The target is a toxin, with this sequence: MANYKLTNKAVQDLTNIWDYTFDKWSEDQADKYYNLLLDTCRDIANNPKLGKNYEGVRPDLFGLKTNRHIVFYRKLDDSIVEITRILHDRMDLKNRISE

The starting nanobody, numbered sequentially rather than by an antibody scheme, is: QVQLQESGGGLVQAGGSLRLSCAASGRTSSLSVMGWYRQAPGKEREFVATILSDGSTYYADSVKGRFTISRDNAKNTVYLQMNSLKPEDTAVYYCAAARPYYGASVEIIRQLMQYWGQGTQVTVSS

All structures and effects described here come from a structure prediction model, and none was measured.

The first design makes S30I in CDR1 and P100M in CDR3, and predicted binding is much weaker. Isoleucine still touches target E27 but loses serine's hydrogen bonds to target E27 and D31. Meanwhile, binder positions 100 and 102 both lose backbone hydrogen bonds to target N35. Either loop could account for the drop, and the starting sequence remains the working design.

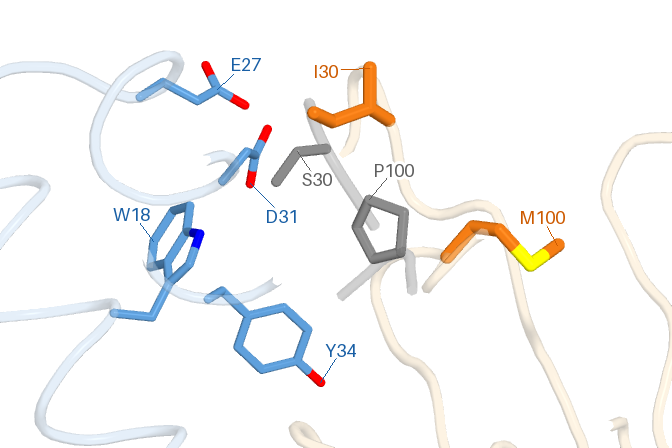
S30I and P100M near target W18, E27, D31 and Y34, with old side chains gray, new ones orange and target residues blue. The close-ups each come from a single predicted structure, whose polar contacts are dashed; the description keeps to bonds found in a majority of the models.

With R27K in CDR1 and I108L in CDR3, predicted binding is essentially unchanged. Lysine, long and positive like arginine, still lies against target W18 and F22 and pairs with D23, though the salt bridge to D19 goes. Leucine takes over isoleucine's contact with target Y4. Both conservative swaps seem tolerated, but neither is kept.

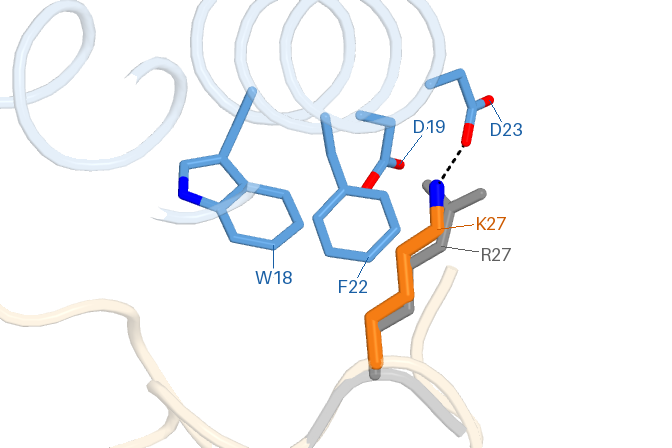
R27K beside target W18, D19, F22 and D23.

Pairing I108L with Y101F, also in CDR3, weakens predicted binding. Phenylalanine still rests on target L38, but without a hydroxyl it loses the hydrogen bonds to target D39 and the L38 backbone. Since binder L108 again preserves the contact with target Y4, the missing hydroxyl is the likelier cause.

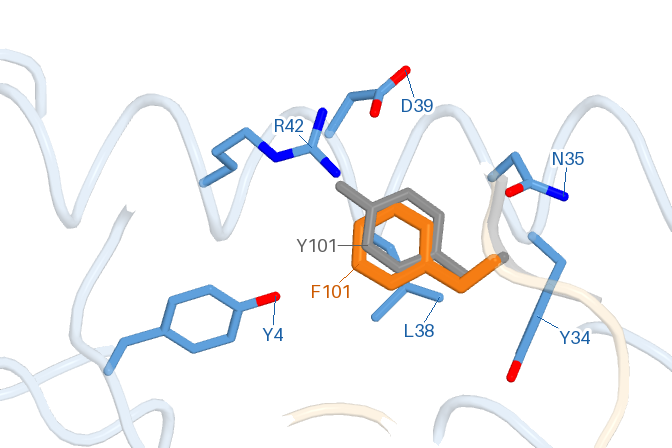
Y101F with target N35, L38, D39 and R42.

Y101F with M113Y also gives weaker predicted binding than the working design. Binder position 113 only grazes target V11 with either side chain. The phenylalanine contacts target L38, D39 and R42 without tyrosine's hydrogen bonds, and binder S30 loses its hold on target E27.

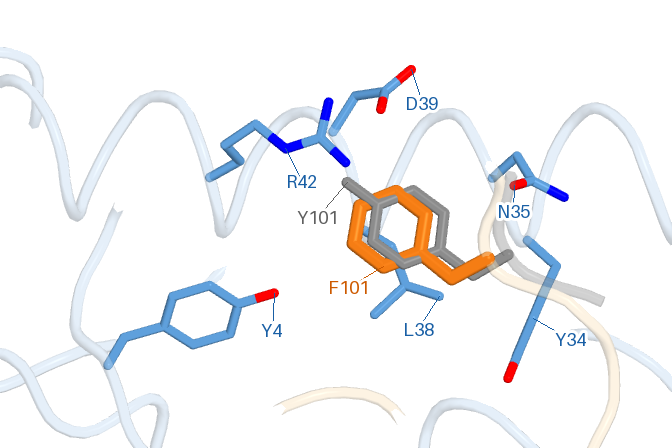
Y101F among target Y34, L38, D39 and R42.

When Y101F comes with Q111G, predicted binding is again weaker. Glycine gives up glutamine's hydrogen bonds to the target strand backbone at Y4 and L6, and binder S30 and P100 lose backbone hydrogen bonds too. Three weaker designs now share Y101F, which casts suspicion on it without isolating it.

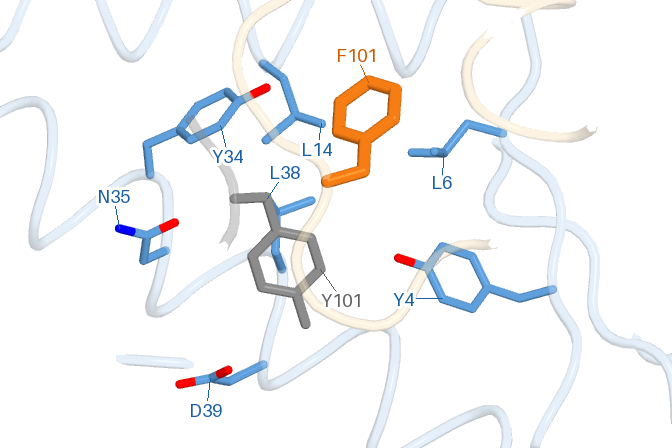
Y101F with target Y4, L6, Y34, L38 and D39.

A104G and Q114M, both in CDR3, make predicted binding stronger. Binder position 104 has no lasting contact before or after. At 114, methionine trades glutamine's hydrogen bond to target T15 for packing against T15 and W18, while still touching Y34. A flexible nonpolar chain plausibly suits this aromatic patch. Binder S30 and Y115 also gain hydrogen bonds, to target E27 and D19 respectively. Both mutations enter the working design.

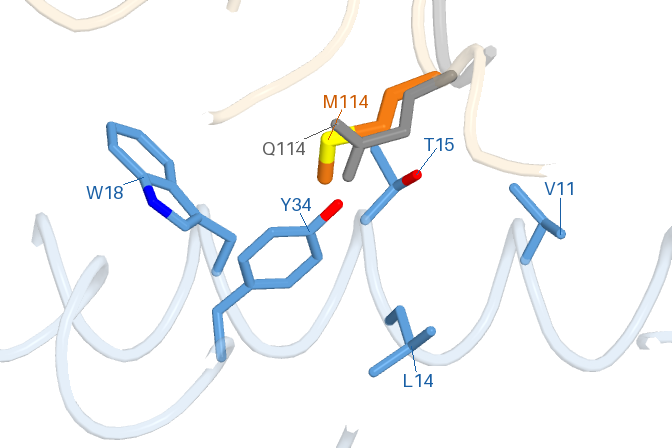
Q114M beside target T15, W18 and Y34.

The next design introduces R27W and P100W, and predicted binding becomes far weaker. Binder R27 had paired with target D23, and the backbone of binder P100 had bonded to target N35. The model cannot place the new design reliably, so its contacts offer no explanation. Lost charge and added bulk are only possibilities.

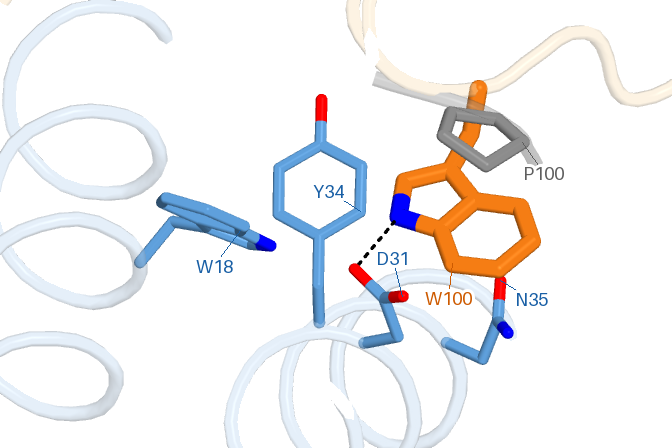
P100W with target W18, D31, Y34 and N35.

With T28G in CDR1 and R99Y in CDR3, predicted binding is stronger. Tyrosine keeps arginine's packing on target W18 and Y34, extends it to T15, and hydrogen bonds to D19, while its backbone bonds to Y34. A ring with a polar tip seems well matched to an aromatic surface bordered by an acid. Binder G28 only brushes the target, but it may contribute, since its neighbours S29 and S30 release hydrogen bonds to target E27 and binder L31 settles there. Both mutations are carried forward.

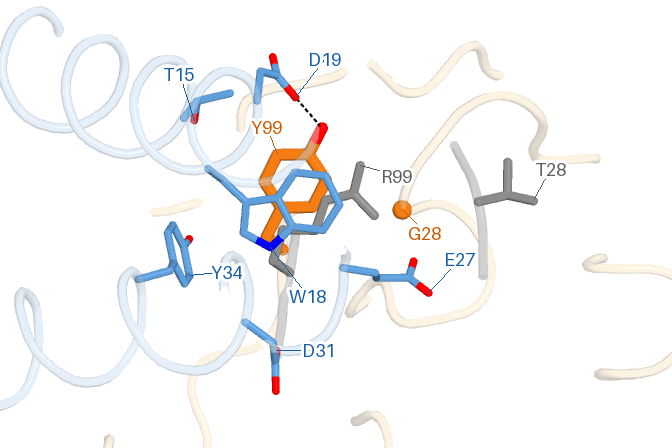
R99Y and T28G near target T15, W18, D19, E27 and Y34.

Making Y102S and Y115P in CDR3 weakens predicted binding. Serine still hydrogen bonds to target N35, but loses the ring's packing and the hydrogen bond to target D31. Proline abandons the contact that binder Y115 made with target T15. Either missing ring could matter.

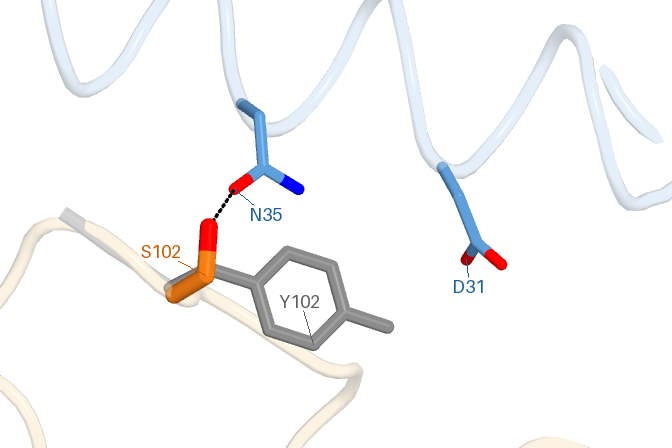
Y102S beside target D31 and N35.

L31K in CDR1 and P100K in CDR3 give stronger predicted binding. Where leucine leaned on target E27, binder K31 forms salt bridges with target D28 and D31. Binder K100 also lies against target D31 and preserves the backbone hydrogen bond to N35. Positive charge probably complements this acidic stretch of helix, though the two contributions cannot be separated. Both lysines join the working design.

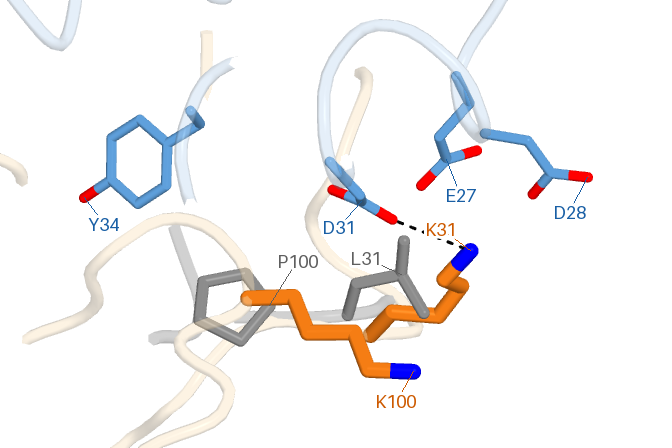
P100K and L31K near target E27, D28, D31 and Y34.

After K31S and Y99H, predicted binding is weaker. The short, neutral serine loses both salt bridges. Histidine stays against target W18 and Y34 but no longer reaches T15 or D19. Binder Y101 regains hydrogen bonds to target L38 and D39, apparently without making up the difference.

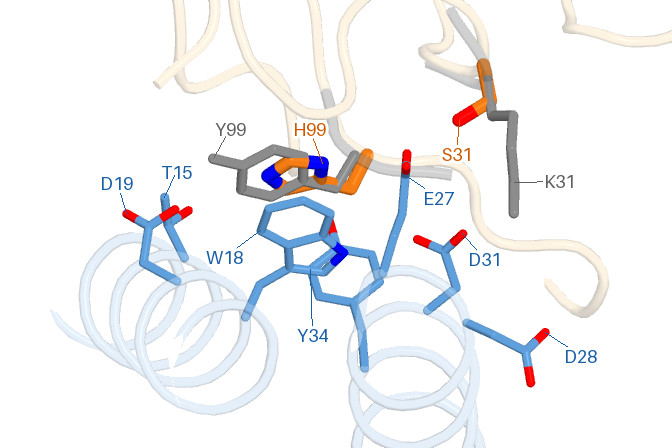
Y99H and K31S with target W18, D19, D28, D31 and Y34.

Y99D together with Y101W leaves predicted binding much weaker. No dependable arrangement of the complex emerges, so any explanation is tentative. Aspartate would replace a well-packed ring with a negative charge near target D19, and tryptophan may be too large for tyrosine's place on target L38.

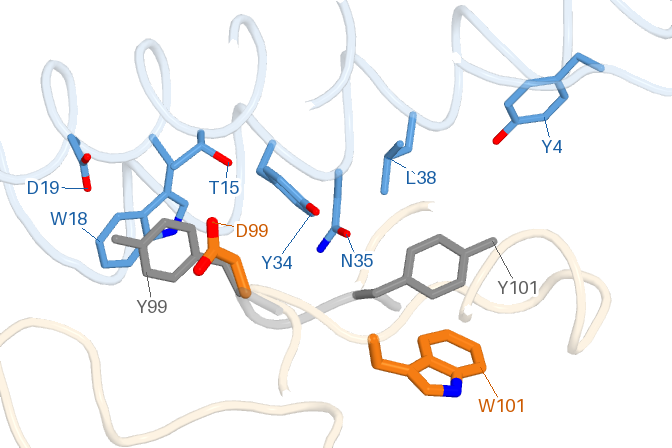
Y99D and Y101W with target W18, D19, Y34 and L38.

Combining Y99H with Y102K leaves predicted binding about the same. Histidine again loses target T15 and D19. Lysine keeps tyrosine's contacts with target N35 and adds a salt bridge to D39. Either that bridge offsets a cost or histidine costs little, in which case K31S would explain much of the earlier weakening. The working design stays as it is.

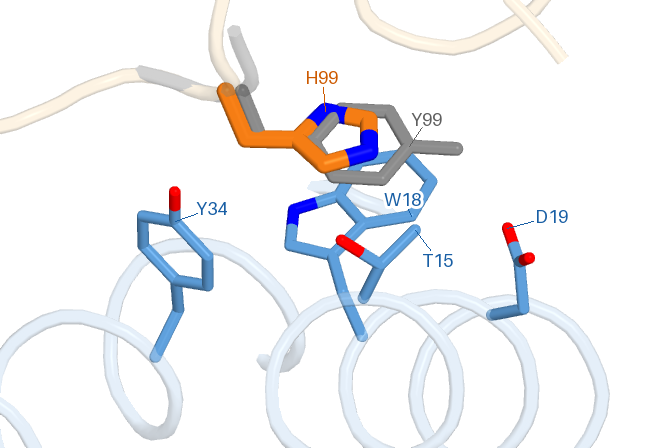
Y99H beside target T15, W18, D19 and Y34.

With K100Q and L112A in CDR3, predicted binding is far weaker. Binder L112 had spanned target L6 on the strand and L38 on a helix, and alanine reaches neither. Glutamine keeps the backbone hydrogen bond to target N35 but loses lysine's contact with target D31. The missing hydrophobic packing is a likely cause, perhaps compounded by the lost charge.

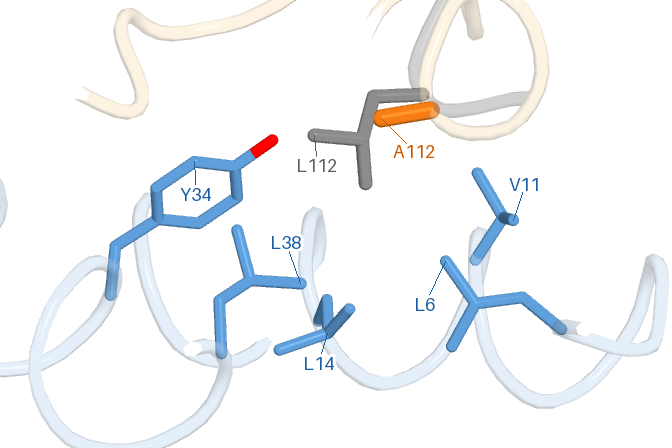
L112A among target L6, V11, Y34 and L38.

A design carrying G28R and Y101L shows weaker predicted binding. The CDR1 arginine finds no stable partner, which suggests that positive charge needs the right placement to help. Leucine touches target Y34 instead of L38, giving up the contact tyrosine supplied.

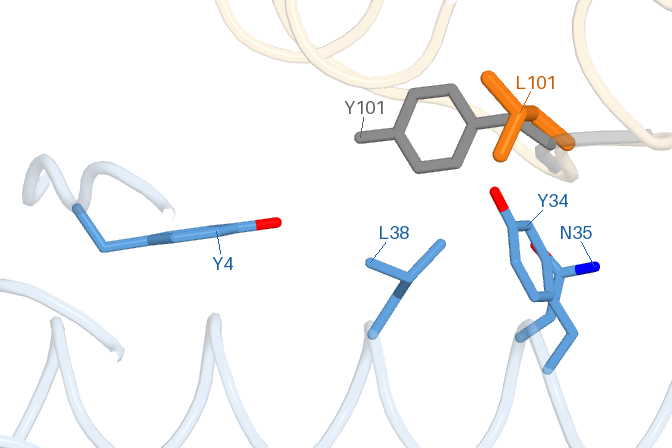
Y101L near target Y4, Y34, N35 and L38.

K31L and Y99R restore two starting residues, and predicted binding is much weaker. Leucine loses the salt bridges to target D28 and D31 and makes no lasting contact. Arginine holds target W18 and Y34 but loses T15 and D19. Binder G28 and K100 are still present, so the result supports the value of binder K31 and Y99, at least as a pair.

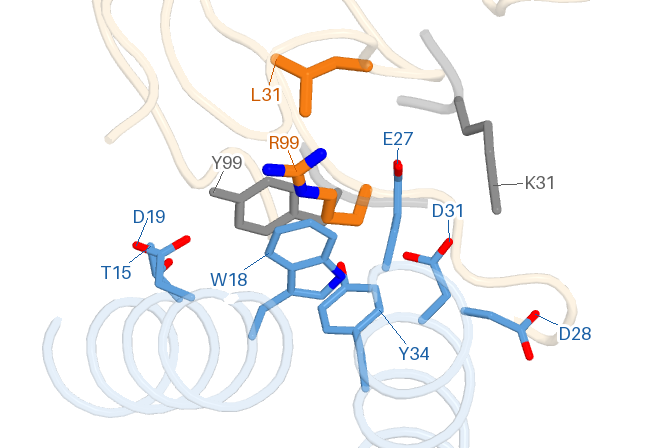
Y99R and K31L with target T15, W18, D19, D28 and D31.

Y99W and Y115H sharply weaken predicted binding. Tryptophan covers target T15, W18 and Y34, but lacks tyrosine's packing and hydrogen bond with D19. Binder H115 only skims target T15. Because an earlier design lost that D19 bond with little net change, tryptophan's bulk or the smaller ring at 115 may also matter.

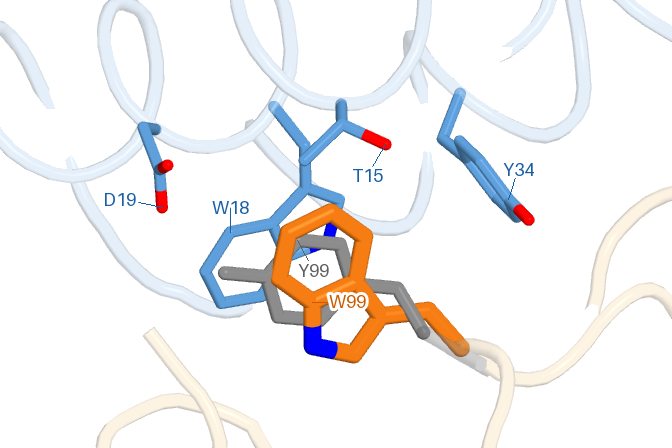
Y99W beside target T15, W18, D19 and Y34.

With Y101Q and Q111E, predicted binding is again much weaker. Glutamine at 101 makes only glancing contact where the ring had packed on target L38. Glutamate at 111 keeps the hydrogen bond to the target L6 backbone and adds contact with K5. The contacts therefore point toward the lost ring, though a cost from the new charge cannot be excluded.

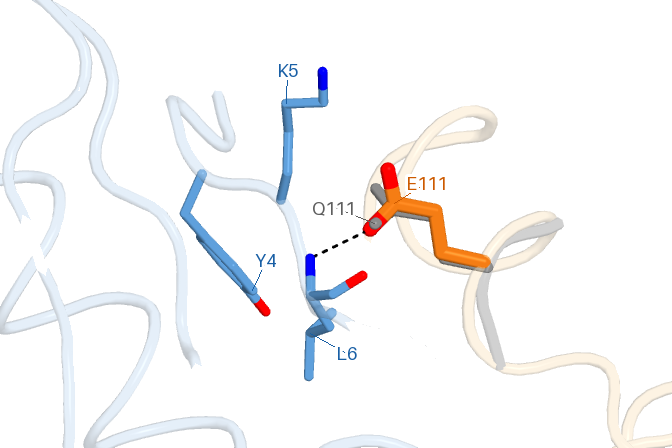
Q111E beside target Y4, K5 and L6.

Y99R and Y101F together make predicted binding weaker. Arginine packs against target W18 and Y34 and forms a salt bridge with D19, but loses tyrosine's packing on T15 and D19. Phenylalanine retains target L38, so the contacts reveal no clear loss there. Charge pairing at binder position 99 may not replace the broader fit of tyrosine.

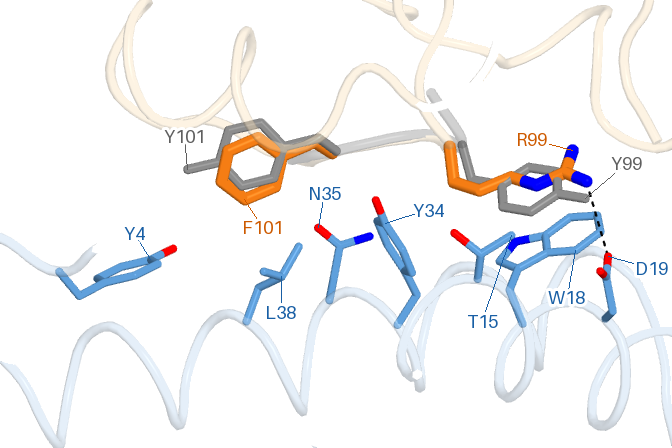
Y99R and Y101F with target T15, W18, D19, Y34 and L38.

The best design overall is the working design carrying T28G, L31K, R99Y, P100K, A104G and Q114M. Its interface is modelled with confidence, and its predicted binding is far stronger than that of the starting nanobody.

Its sequence is: QVQLQESGGGLVQAGGSLRLSCAASGRGSSKSVMGWYRQAPGKEREFVATILSDGSTYYADSVKGRFTISRDNAKNTVYLQMNSLKPEDTAVYYCAAAYKYYGGSVEIIRQLMMYWGQGTQVTVSS

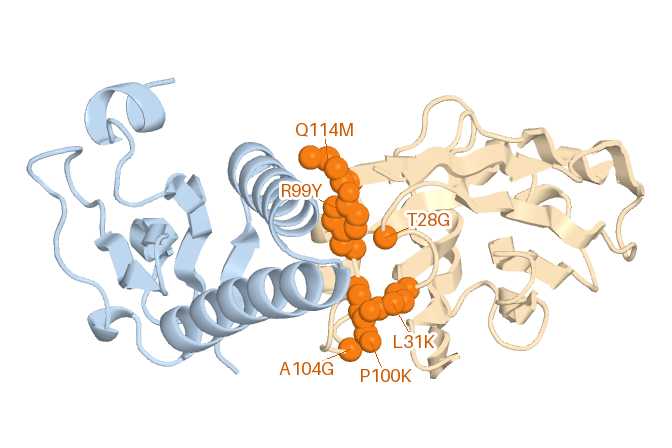
The final complex, with the target pale blue, the binder pale orange and side chains that differ from the start as orange spheres.

Against this target, the predictions favor a binder that combines well-placed positive charge with broad CDR3 packing. Binder position 27 suits a long basic side chain beside target D19 and D23, and lysines at binder positions 31 and 100 suit the acidic patch around target D28 and D31. Tyrosine is favored at 99, where it covers target T15, W18 and Y34 and bonds to D19, with binder M114 and Y115 packing nearby on target T15. Binder Y101, L112 and an aliphatic residue at 108 cover the hydrophobic target residues L38, L6 and Y4. Hydrogen bonds from binder Q111 to the target strand, and from the backbone at 100 and 102 to target N35, complete the interface.

The predictions disfavor shrinking binder L112, replacing the tyrosines at 101 or 115, removing the charge at 31, putting aspartate at 99, and crowding the contact positions with tryptophan. Every design changes two residues, so each single-position preference remains an inference.